Antibody Fv candidates against a bacterial DUF4160 domain-containing protein

Target sequence: MPTLRIDGYKFRFYSSDQLEPQHVHVLRDKNVAKIWLRPVSVQYNRGYRSEELNAILRLTRENQAVLLEAWYGYFSK

Starting Fv, with heavy (H:) and light (L:) chains each numbered sequentially: VH: EVKLEESGGGLVQAGGSMKLSCVASGFTSSDYTSNWVRQSPEKGLEWVAEIEPLKYSSATHYAESVKGRFSISRDDSRSTVYLQMNNLRAEDTGIYYCTRDAYYFTPPFEYWGQGTSVTVSS VL: DIVLTQSPASLAVSPGQRATISCRPSESLSIYGDNDLNWFQQKPGQPPKLLIYADSNLASGVPARFTGSGSGTDFSLNIHPMEEDDIAMYFCQQDKVFSLTFGGGTKLEIK

The predicted pose of the binder on its target:
């Protein structure tokens, strides 16, 4: 599965995600958040504190174009 | 053809400093993560430091054993990654490898240099 | 730091037979079905070479006789059939959390 490493977080896509709206899973330690990409918003959060989740949202917005490019590159082929 | 070449190793006394360089050639993208990994007979392979692409503000991460003493940096205009090592200790002795992916979303640690030897004498 | 315990420390296998190398992390490497464990081969005088990434994915140019499997705290590298070219040190490595860590290595020899 494609993975982008940003600031100690793993931004990852799964093959089972193909039929869903564009999103990314953000993984660190035992924590995971599912973040929509159009627009950037939290779908769910398991384990991240609010402050860290806000940092994740900021990183996701800053890298939205790259993440969308990776989504389309992964699922279009 | 792609190539990573480390330089700057040698003999240094404990408490001293040394700067290693890793020059990349043949790669087509500067959007890559680079790492330093060292190897010694006593400790085996040890990850030392990571630097992310400039696109992500060149974020850095360090092994606990080197935090506060080592600093990783990059100069993409020279296709070079550096490791500044300060306050060196005997346990820092080893072969230092530069390693990187081809570009983001590719397998990590895909390319390795041949290594540069660092010996810290007491 | 996550400690990776490899066993055995040394293994001798006849050509054509199966070699199995174990890696046991001090804490689970699993999250949502992923296993962030890599395998490396190192021949004398050479840098490490990536064989397997994310538990079971073959790196480019690695023959299919190498397979990675496992989950959580129990992983293995399997080589079948064993060939003389496979004589090397083998290391597991986790990239789930910083600091990234390597196993102590397993020496694979011809029996």
């Amino acid at each position: 599965m494609p993975t982008l490493r940003i600031d100690g977080y793993k931004f990852r896509f799964y093959s089972s995600d193909q039929l869903e709206p564009q999103h990314v899973h953000v993984l660190r330690d035992k924590n995971v958040a599912k973040i929509w990409l159009r627009p950037v918003s939290v779908q769910y959060n398991r384990g991240y504190r609010s402050e860290e989740l806000n940092a994740i949202l900021r990183l996701t917005r800053e890298n939205q174009a790259v993440l969308l490019e990776a989504w389309y590159g992964y699922f279009s082929k | 053809e792609v190539k990573l070449e480390e330089s700057g190793g040698g003999l240094v006394q404990a408490g001293g400093s040394m700067k290693l360089s890793c020059v990349a050639s043949g790669f087509t993208s500067s959007d890559y993560t680079s790492n330093w990994v060292r190897q010694s007979p006593e400790k085996g392979l040890e990850w030392v430091a990571e630097i992310e692409p400039l696109k992500y503000s060149s974020a850095t991460h360090y092994a606990e054993s080197v935090k506060g003493r080592f600093s990783i940096s990059r100069d993409d205009s020279r296709s070079t990654v550096y490791l500044q090592m300060n306050n060196l200790r005997a346990e820092d002795t080893g072969i230092y490898y530069c390693t990187r992916d081809a570009y983001y979303f590719t397998p990590p640690f895909e390319y390795w240099g041949q290594g540069t030897s660092v010996t810290v004498s007491s | 730091d996550i400690v990776l315990t490899q066993s055995p420390a040394s293994l001798a296998v006849s050509p054509g037979q199966r070699a199995t190398i174990s890696c046991r992390p001090s804490e689970s490497l699993s999250i949502y079905g992923d296993n962030d464990l890599n395998w490396f081969q190192q021949k004398p005088g050479q840098p490490p070479k990536l064989l397997i990434y994310a538990d079971s994915n073959l790196a480019s140019g690695v023959p299919a006789r190498f397979t990675g499997s496992g989950s959580g705290t129990d992983f293995s590298l399997n080589i079948h059939p064993m060939e003389e070219d496979d004589i090397a040190m083998y290391f597991c490595q986790q990239d789930k959390v910083f600091s990234l860590t390597f196993g102590g290595g397993t020496k694979l020899e011809i029996k």

All structures and changes in binding described here come from prediction, not from measurement.

Candidate 1 carries H:Y104M/L:D36W and is predicted to be damaging relative to the starting design, our first reference. In the reference, H:Y104 in CDR-H3 packs against target L4 and V66, while L:D36 in CDR-L1 forms salt bridges with target K10 and R12. The candidate cannot be placed reliably on the target, so its new contacts are unknown. Losing either the aromatic ring or the negative charge could be responsible.

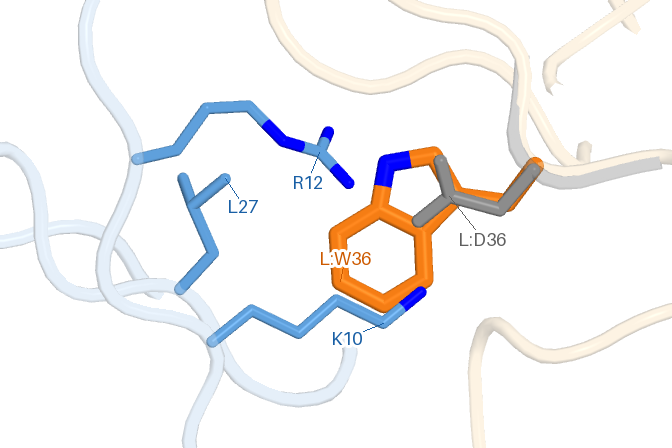
L:D36W overlaid on the reference pose near target K10, R12 and L27, with the old side chain gray, the new one orange and target residues blue. Throughout, dashed lines are the polar contacts of just the one model drawn; a bond that most other predictions lack is treated as absent in the text.

Candidate 2 has the single replacement L:V97A, and the prediction is that it is damaging. L:V97 in CDR-L3 rests against D29 in a target loop. Alanine yields no dependable pose, and its lone methyl group is probably too short to preserve that packing.

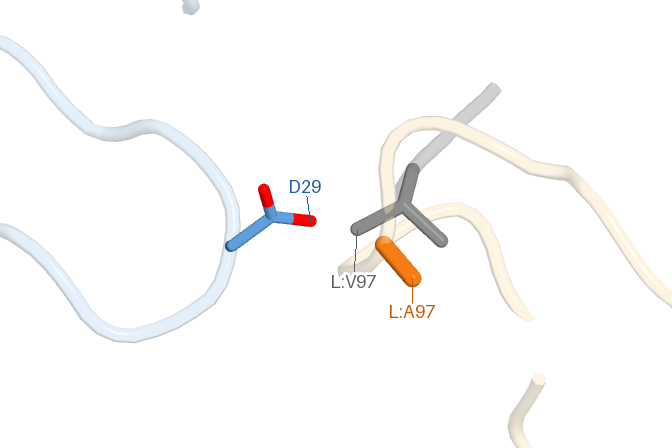
L:V97A beside target D29.

Candidate 3, L:D95E/L:K96H, is predicted to be damaging. In CDR-L3, L:D95 makes salt bridges with target R5 and K10 and a backbone hydrogen bond to K10, whereas L:K96 only grazes target K10 and D29. Glutamate keeps the charge on a longer arm, and histidine puts a mostly neutral ring in place of lysine. The resulting pose is uncertain, and we cannot separate the two effects.

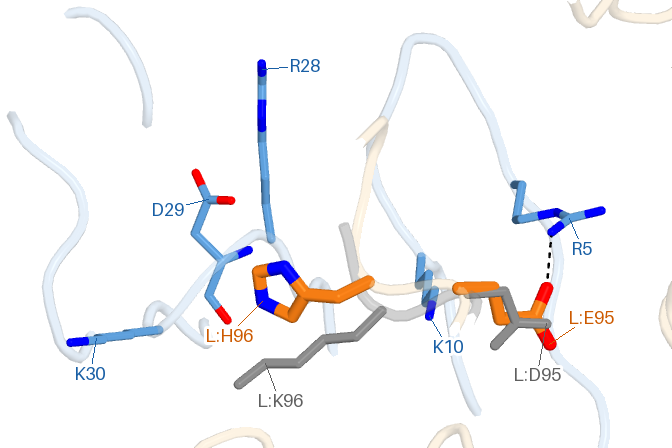
L:D95E/L:K96H with target R5, K10, R28, D29 and K30.

For candidate 4, H:F105G/L:D34F, the predicted effect is damaging. H:F105 in CDR-H3 covers target P2, T3, L4 and A70. L:D34 in CDR-L1 pairs with target R12, hydrogen-bonds to Y14 and packs against M1 and Y14. No reliable complex emerges, plausibly because glycine leaves a hydrophobic patch uncovered, because phenylalanine cannot make aspartate's polar bonds, or both.

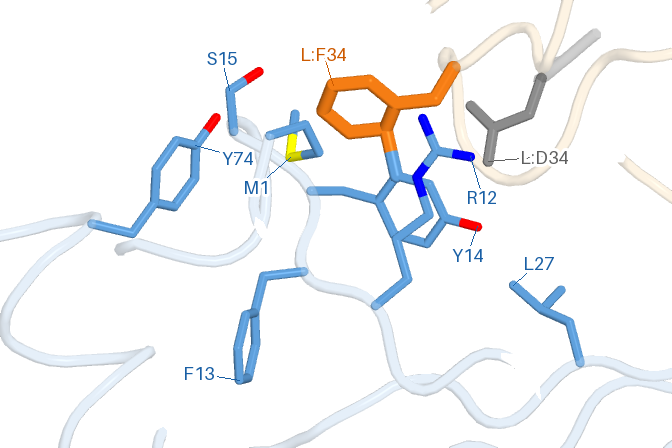
L:D34F near target M1, R12 and Y14.

Candidate 5 combines L:I31R/L:D95Y and is predicted to be damaging. L:I31 in CDR-L1 lies against target L27 and K30, so arginine would bring a positive charge close to a lysine. Tyrosine at L:95 gives up the salt bridges to target R5 and K10. Both seem poor matches for a basic surface, though there is no trustworthy pose to check this against.

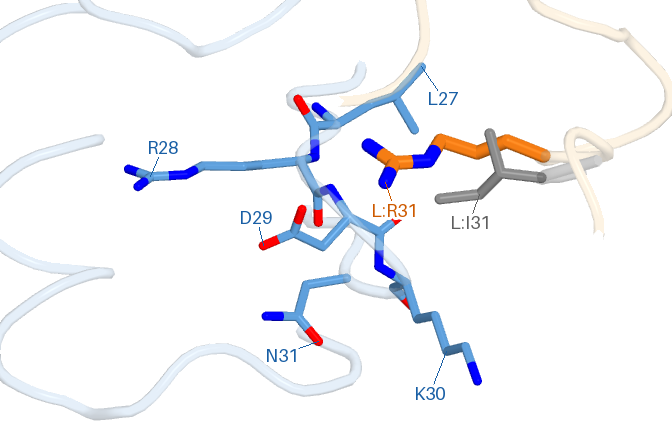
L:I31R superimposed on the reference pose, near target L27, D29 and K30.

Candidate 6, H:Y56G/L:Y32D, is predicted to be damaging. H:Y56 in CDR-H2 packs against target I6 and N63, and L:Y32 in CDR-L1 against target V32. The binding mode becomes uncertain. Both replacements strip a ring from a partly or wholly nonpolar contact, so lost packing is a reasonable guess.

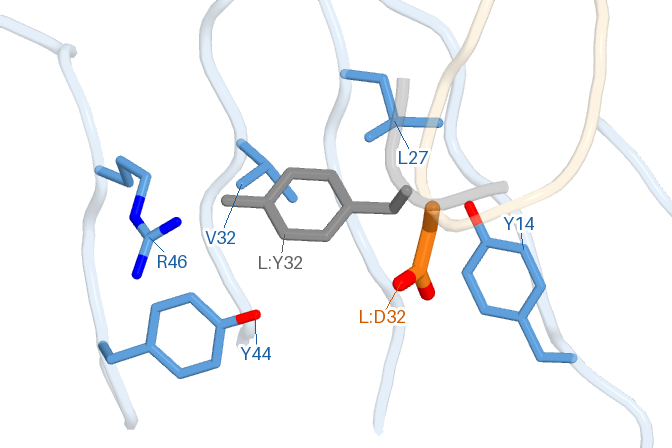
L:Y32D overlaid on the reference pose, near target Y14, L27 and V32.

With L:I31F/L:D95E, candidate 7 is predicted to be advantageous. L:F31 keeps isoleucine's contacts with target L27 and K30 and extends to N31 and V32. L:E95 retains the salt bridge to target R5 and the backbone hydrogen bond to K10, but loses the salt bridge to K10. Elsewhere, L:Y32 gains a hydrogen bond to target H25 and packing on L27, and H:F105 reaches target L67. Broader packing may explain the gain, although neither replacement is tested alone. L:D95E also appears in candidate 3, so its company evidently matters. Both replacements are carried into the new reference.

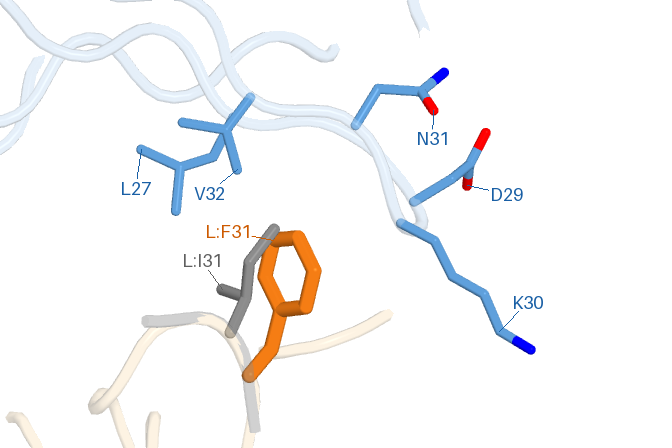
L:I31F with target L27, K30, N31 and V32.

Candidate 8 adds L:Y32E/L:F98R, a pair predicted to be damaging. In the reference, L:Y32 lies against target Y14, H25, L27 and V32 and hydrogen-bonds to H25, while L:F98 in CDR-L3 has no persistent target contact. The candidate has no well-defined pose. Glutamate probably cannot stand in for the ring, but arginine at L:98 could also disturb its own loop.

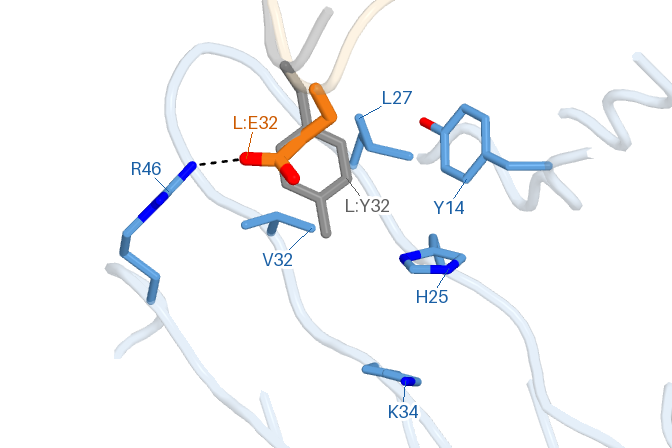
L:Y32E near target Y14, H25, L27 and V32.

Candidate 9, H:Y104T/L:Y32W, is predicted to be severely damaging. H:Y104 packs on target V66 in the reference, and threonine is much shorter. Tryptophan keeps L:32 aromatic, but it is bulkier and lacks tyrosine's hydroxyl, the likely partner of target H25. With no credible pose, the loss cannot be assigned to either site.

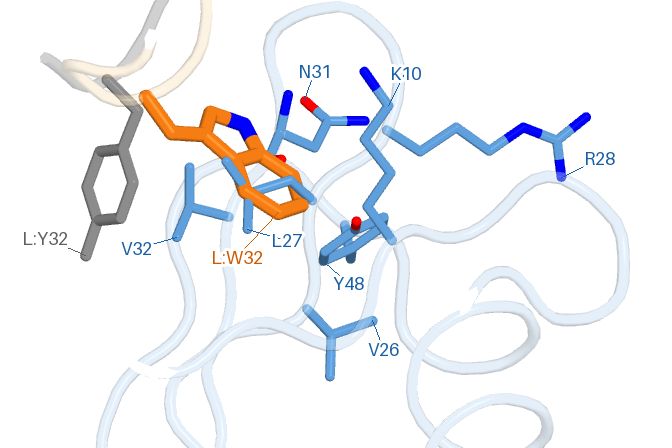
L:Y32W superimposed on the reference pose, near target L27, R28 and V32.

The prediction for candidate 10, H:P108F/L:Y32S, is strongly damaging. H:P108 only brushes target R5, but proline may help hold CDR-H3 in shape. Serine at L:32 offers a hydroxyl without the ring that spans target Y14, L27 and V32. Either change could underlie the lack of a settled pose.

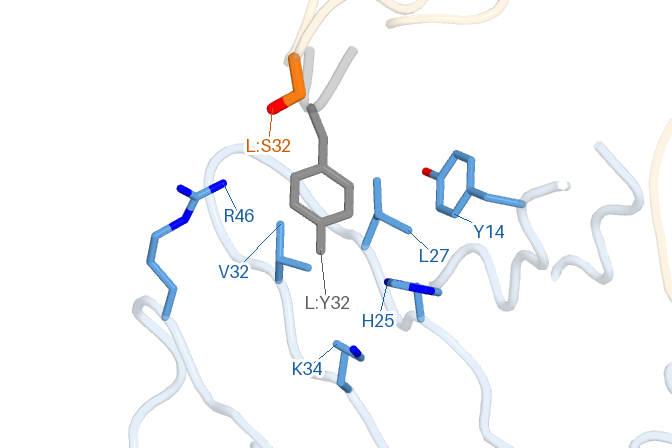
L:Y32S overlaid on the reference pose, near target Y14, H25, L27 and V32.

Candidate 11 carries L:K96L alone and is predicted to be tolerated, performing about as well as the reference. The lysine hardly meets target K10, whereas leucine packs against target K30. H:E52 gains a hydrogen bond to the backbone of target G8, and H:A59 and H:H61 meet target D7, but H:F105 loses target L67. Lysine thus seems dispensable here, though leucine brings no net benefit and is not kept.

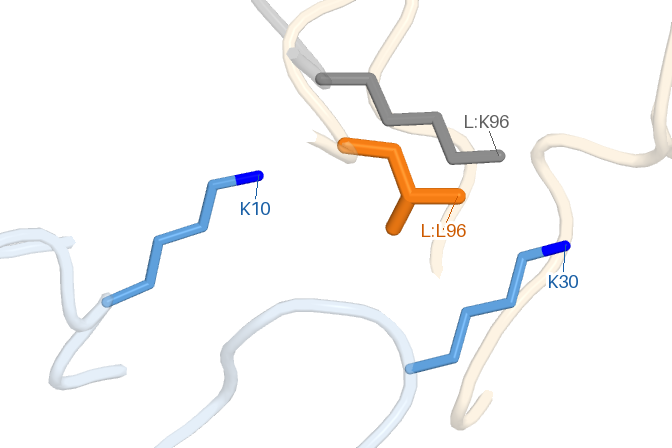
L:K96L with target K10 and K30.

Candidate 12, H:E50D/L:D36M, is predicted to be very damaging. H:E50 in CDR-H2 has only a marginal contact with target R5, and aspartate shortens it while keeping the charge. Methionine at L:36 cannot form the salt bridges to target K10 and R12. The pose is unresolved, as in candidate 1, and the two together suggest that L:36 needs its charge, although both include a second replacement.

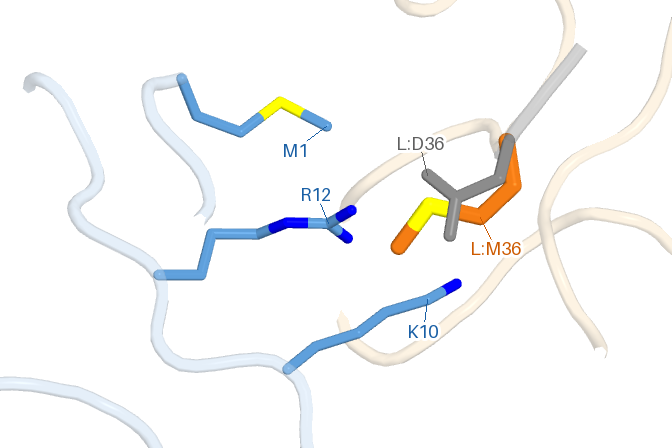
L:D36M superimposed on the reference pose, near target M1, K10 and R12.

In candidate 13, H:S57F/L:Y32H is predicted to be highly damaging. H:S57 in CDR-H2 sits just within reach of target D7, where phenylalanine may be too bulky. Histidine at L:32 has a smaller, more polar ring than the tyrosine that packs around target H25 and L27. No convincing pose results. Acidic, small and other aromatic residues at L:32 have all accompanied losses, which hints at a specific fit for tyrosine without isolating it.

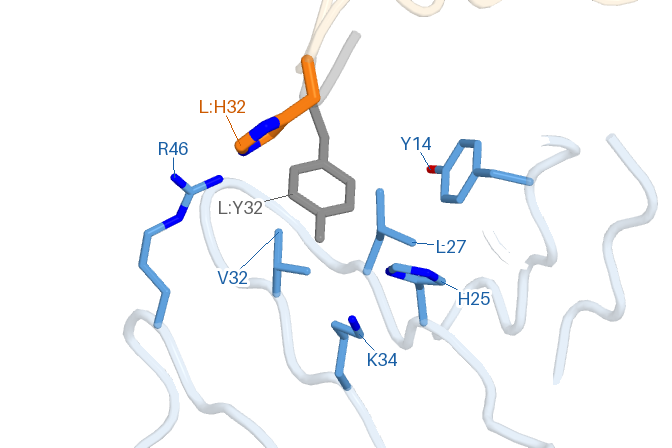
L:Y32H overlaid on the reference pose, near target Y14, H25, L27 and V32.

Candidate 14 makes one replacement, L:F31Y, which is predicted to be damaging. L:F31 packs on target L27, K30, N31 and V32, and adding just a hydroxyl leaves the pose in doubt. The hydroxyl may crowd the site or be buried without a partner. Together with the arginine of candidate 5, this suggests a preference for a nonpolar side chain.

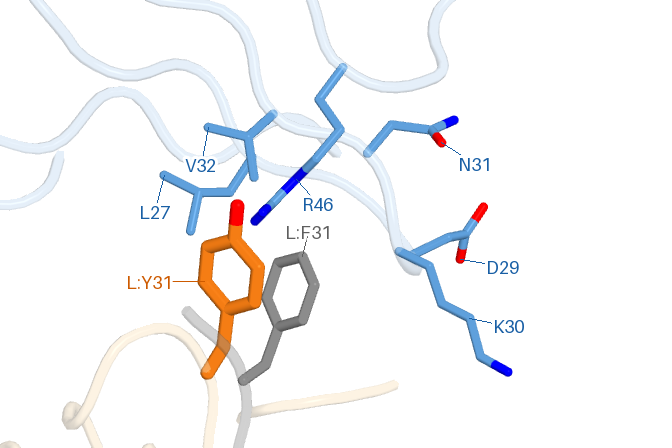
L:F31Y near target L27, K30, N31 and V32.

Candidate 15, H:T33V/H:E52R, is predicted to be advantageous. In the reference, H:T33 in CDR-H1 skims target R5, and H:E52 in CDR-H2 packs on target I6 and hydrogen-bonds to the backbone of D7, close to that residue's own negative charge. The pose now shifts, and H:V33 packs on target D7. H:R52 keeps the backbone hydrogen bond, packs on target D7 and R28, and hydrogen-bonds to Y9. It also lies near the positive charge of target R28, which a new salt bridge from H:E50 may offset. H:P53 meets target D7, H:Y56 gains target L59 but loses N63, and H:F105 loses target F13 and L67. Relief of the repulsion with target D7 is a plausible cause, but the replacements are only tested together. Both enter the reference.

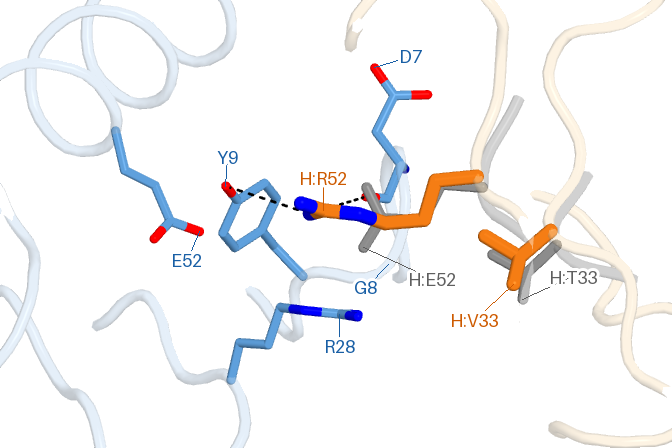
H:T33V/H:E52R with the previous binder overlaid on the new pose, near target D7, G8, Y9 and R28.

Candidate 16 introduces H:A102G and is predicted to be strongly advantageous. Alanine and glycine alike make only glancing contact with target R5, so this CDR-H3 residue's own contacts do not explain the result. The gains lie elsewhere, with H:Y56 packing on target I6, H:F105 on target A70 and L:D36 on target K10. Removing the methyl group, or freeing the backbone, may let the loop seat better. The replacement is kept.

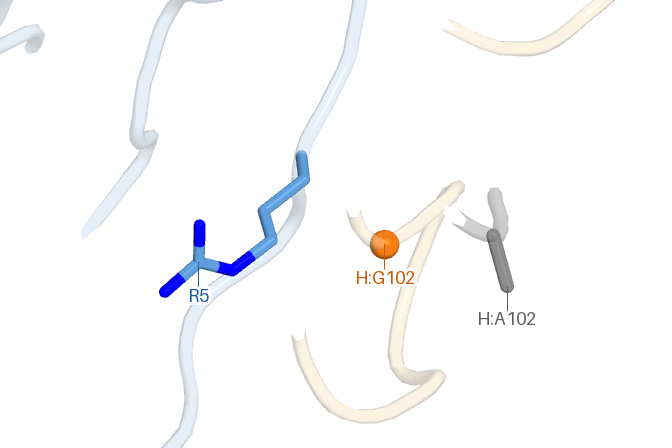
H:A102G beside target R5.

Candidate 16 is the best design overall. It carries H:T33V/H:E52R/H:A102G/L:I31F/L:D95E, has a confidently modelled interface and is predicted to be far better than the start.

Final sequence: VH: EVKLEESGGGLVQAGGSMKLSCVASGFTSSDYVSNWVRQSPEKGLEWVAEIRPLKYSSATHYAESVKGRFSISRDDSRSTVYLQMNNLRAEDTGIYYCTRDGYYFTPPFEYWGQGTSVTVSS VL: DIVLTQSPASLAVSPGQRATISCRPSESLSFYGDNDLNWFQQKPGQPPKLLIYADSNLASGVPARFTGSGSGTDFSLNIHPMEEDDIAMYFCQQEKVFSLTFGGGTKLEIK

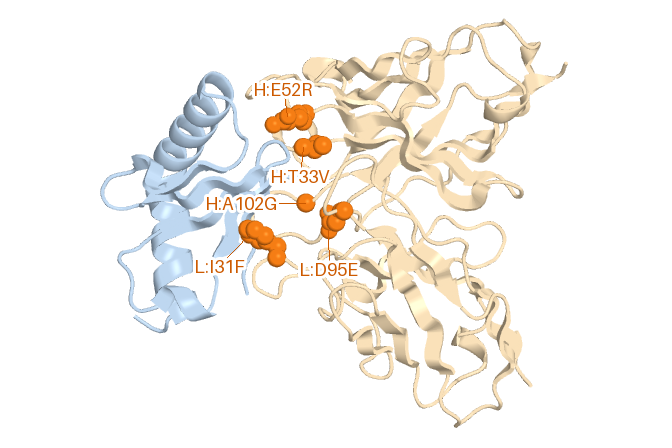
The final complex, with the target pale blue, the binder pale orange and side chains that differ from the start shown as orange spheres.

The predictions favor acidic side chains facing the target's basic strands. In the final model, L:D34 and L:D36 pair with target R12, L:D36 also with K10, L:E95 and H:D101 with R5, and H:E50 with R28. The acidic target D7 is better matched by the salt bridge from H:R52, hydrogen bonds from H:S57 and packing from H:V33 and H:P53.

They also favor aromatic rings on the nonpolar patches. H:Y104 and H:F105 cover the target's first strand and the helix face at V66 and A70, with H:Y104 hydrogen-bonding to target N63 and the backbone of R5. H:Y56 lies on target I6 and L59. L:F31 covers target Y14, L27 and V32, with L:Y32 also on Y14, while L:V97 and L:F98 rest against target D29. Glycine is favored at H:102, and L:96 accepts lysine or leucine.

The clearest things to avoid, each predicted to be damaging alone, are shrinking L:V97 to alanine and adding a hydroxyl to L:F31. Neutralizing the light-chain acids or replacing L:Y32, H:Y56, H:Y104 or H:F105 also looks unfavorable, although that evidence comes only from paired replacements.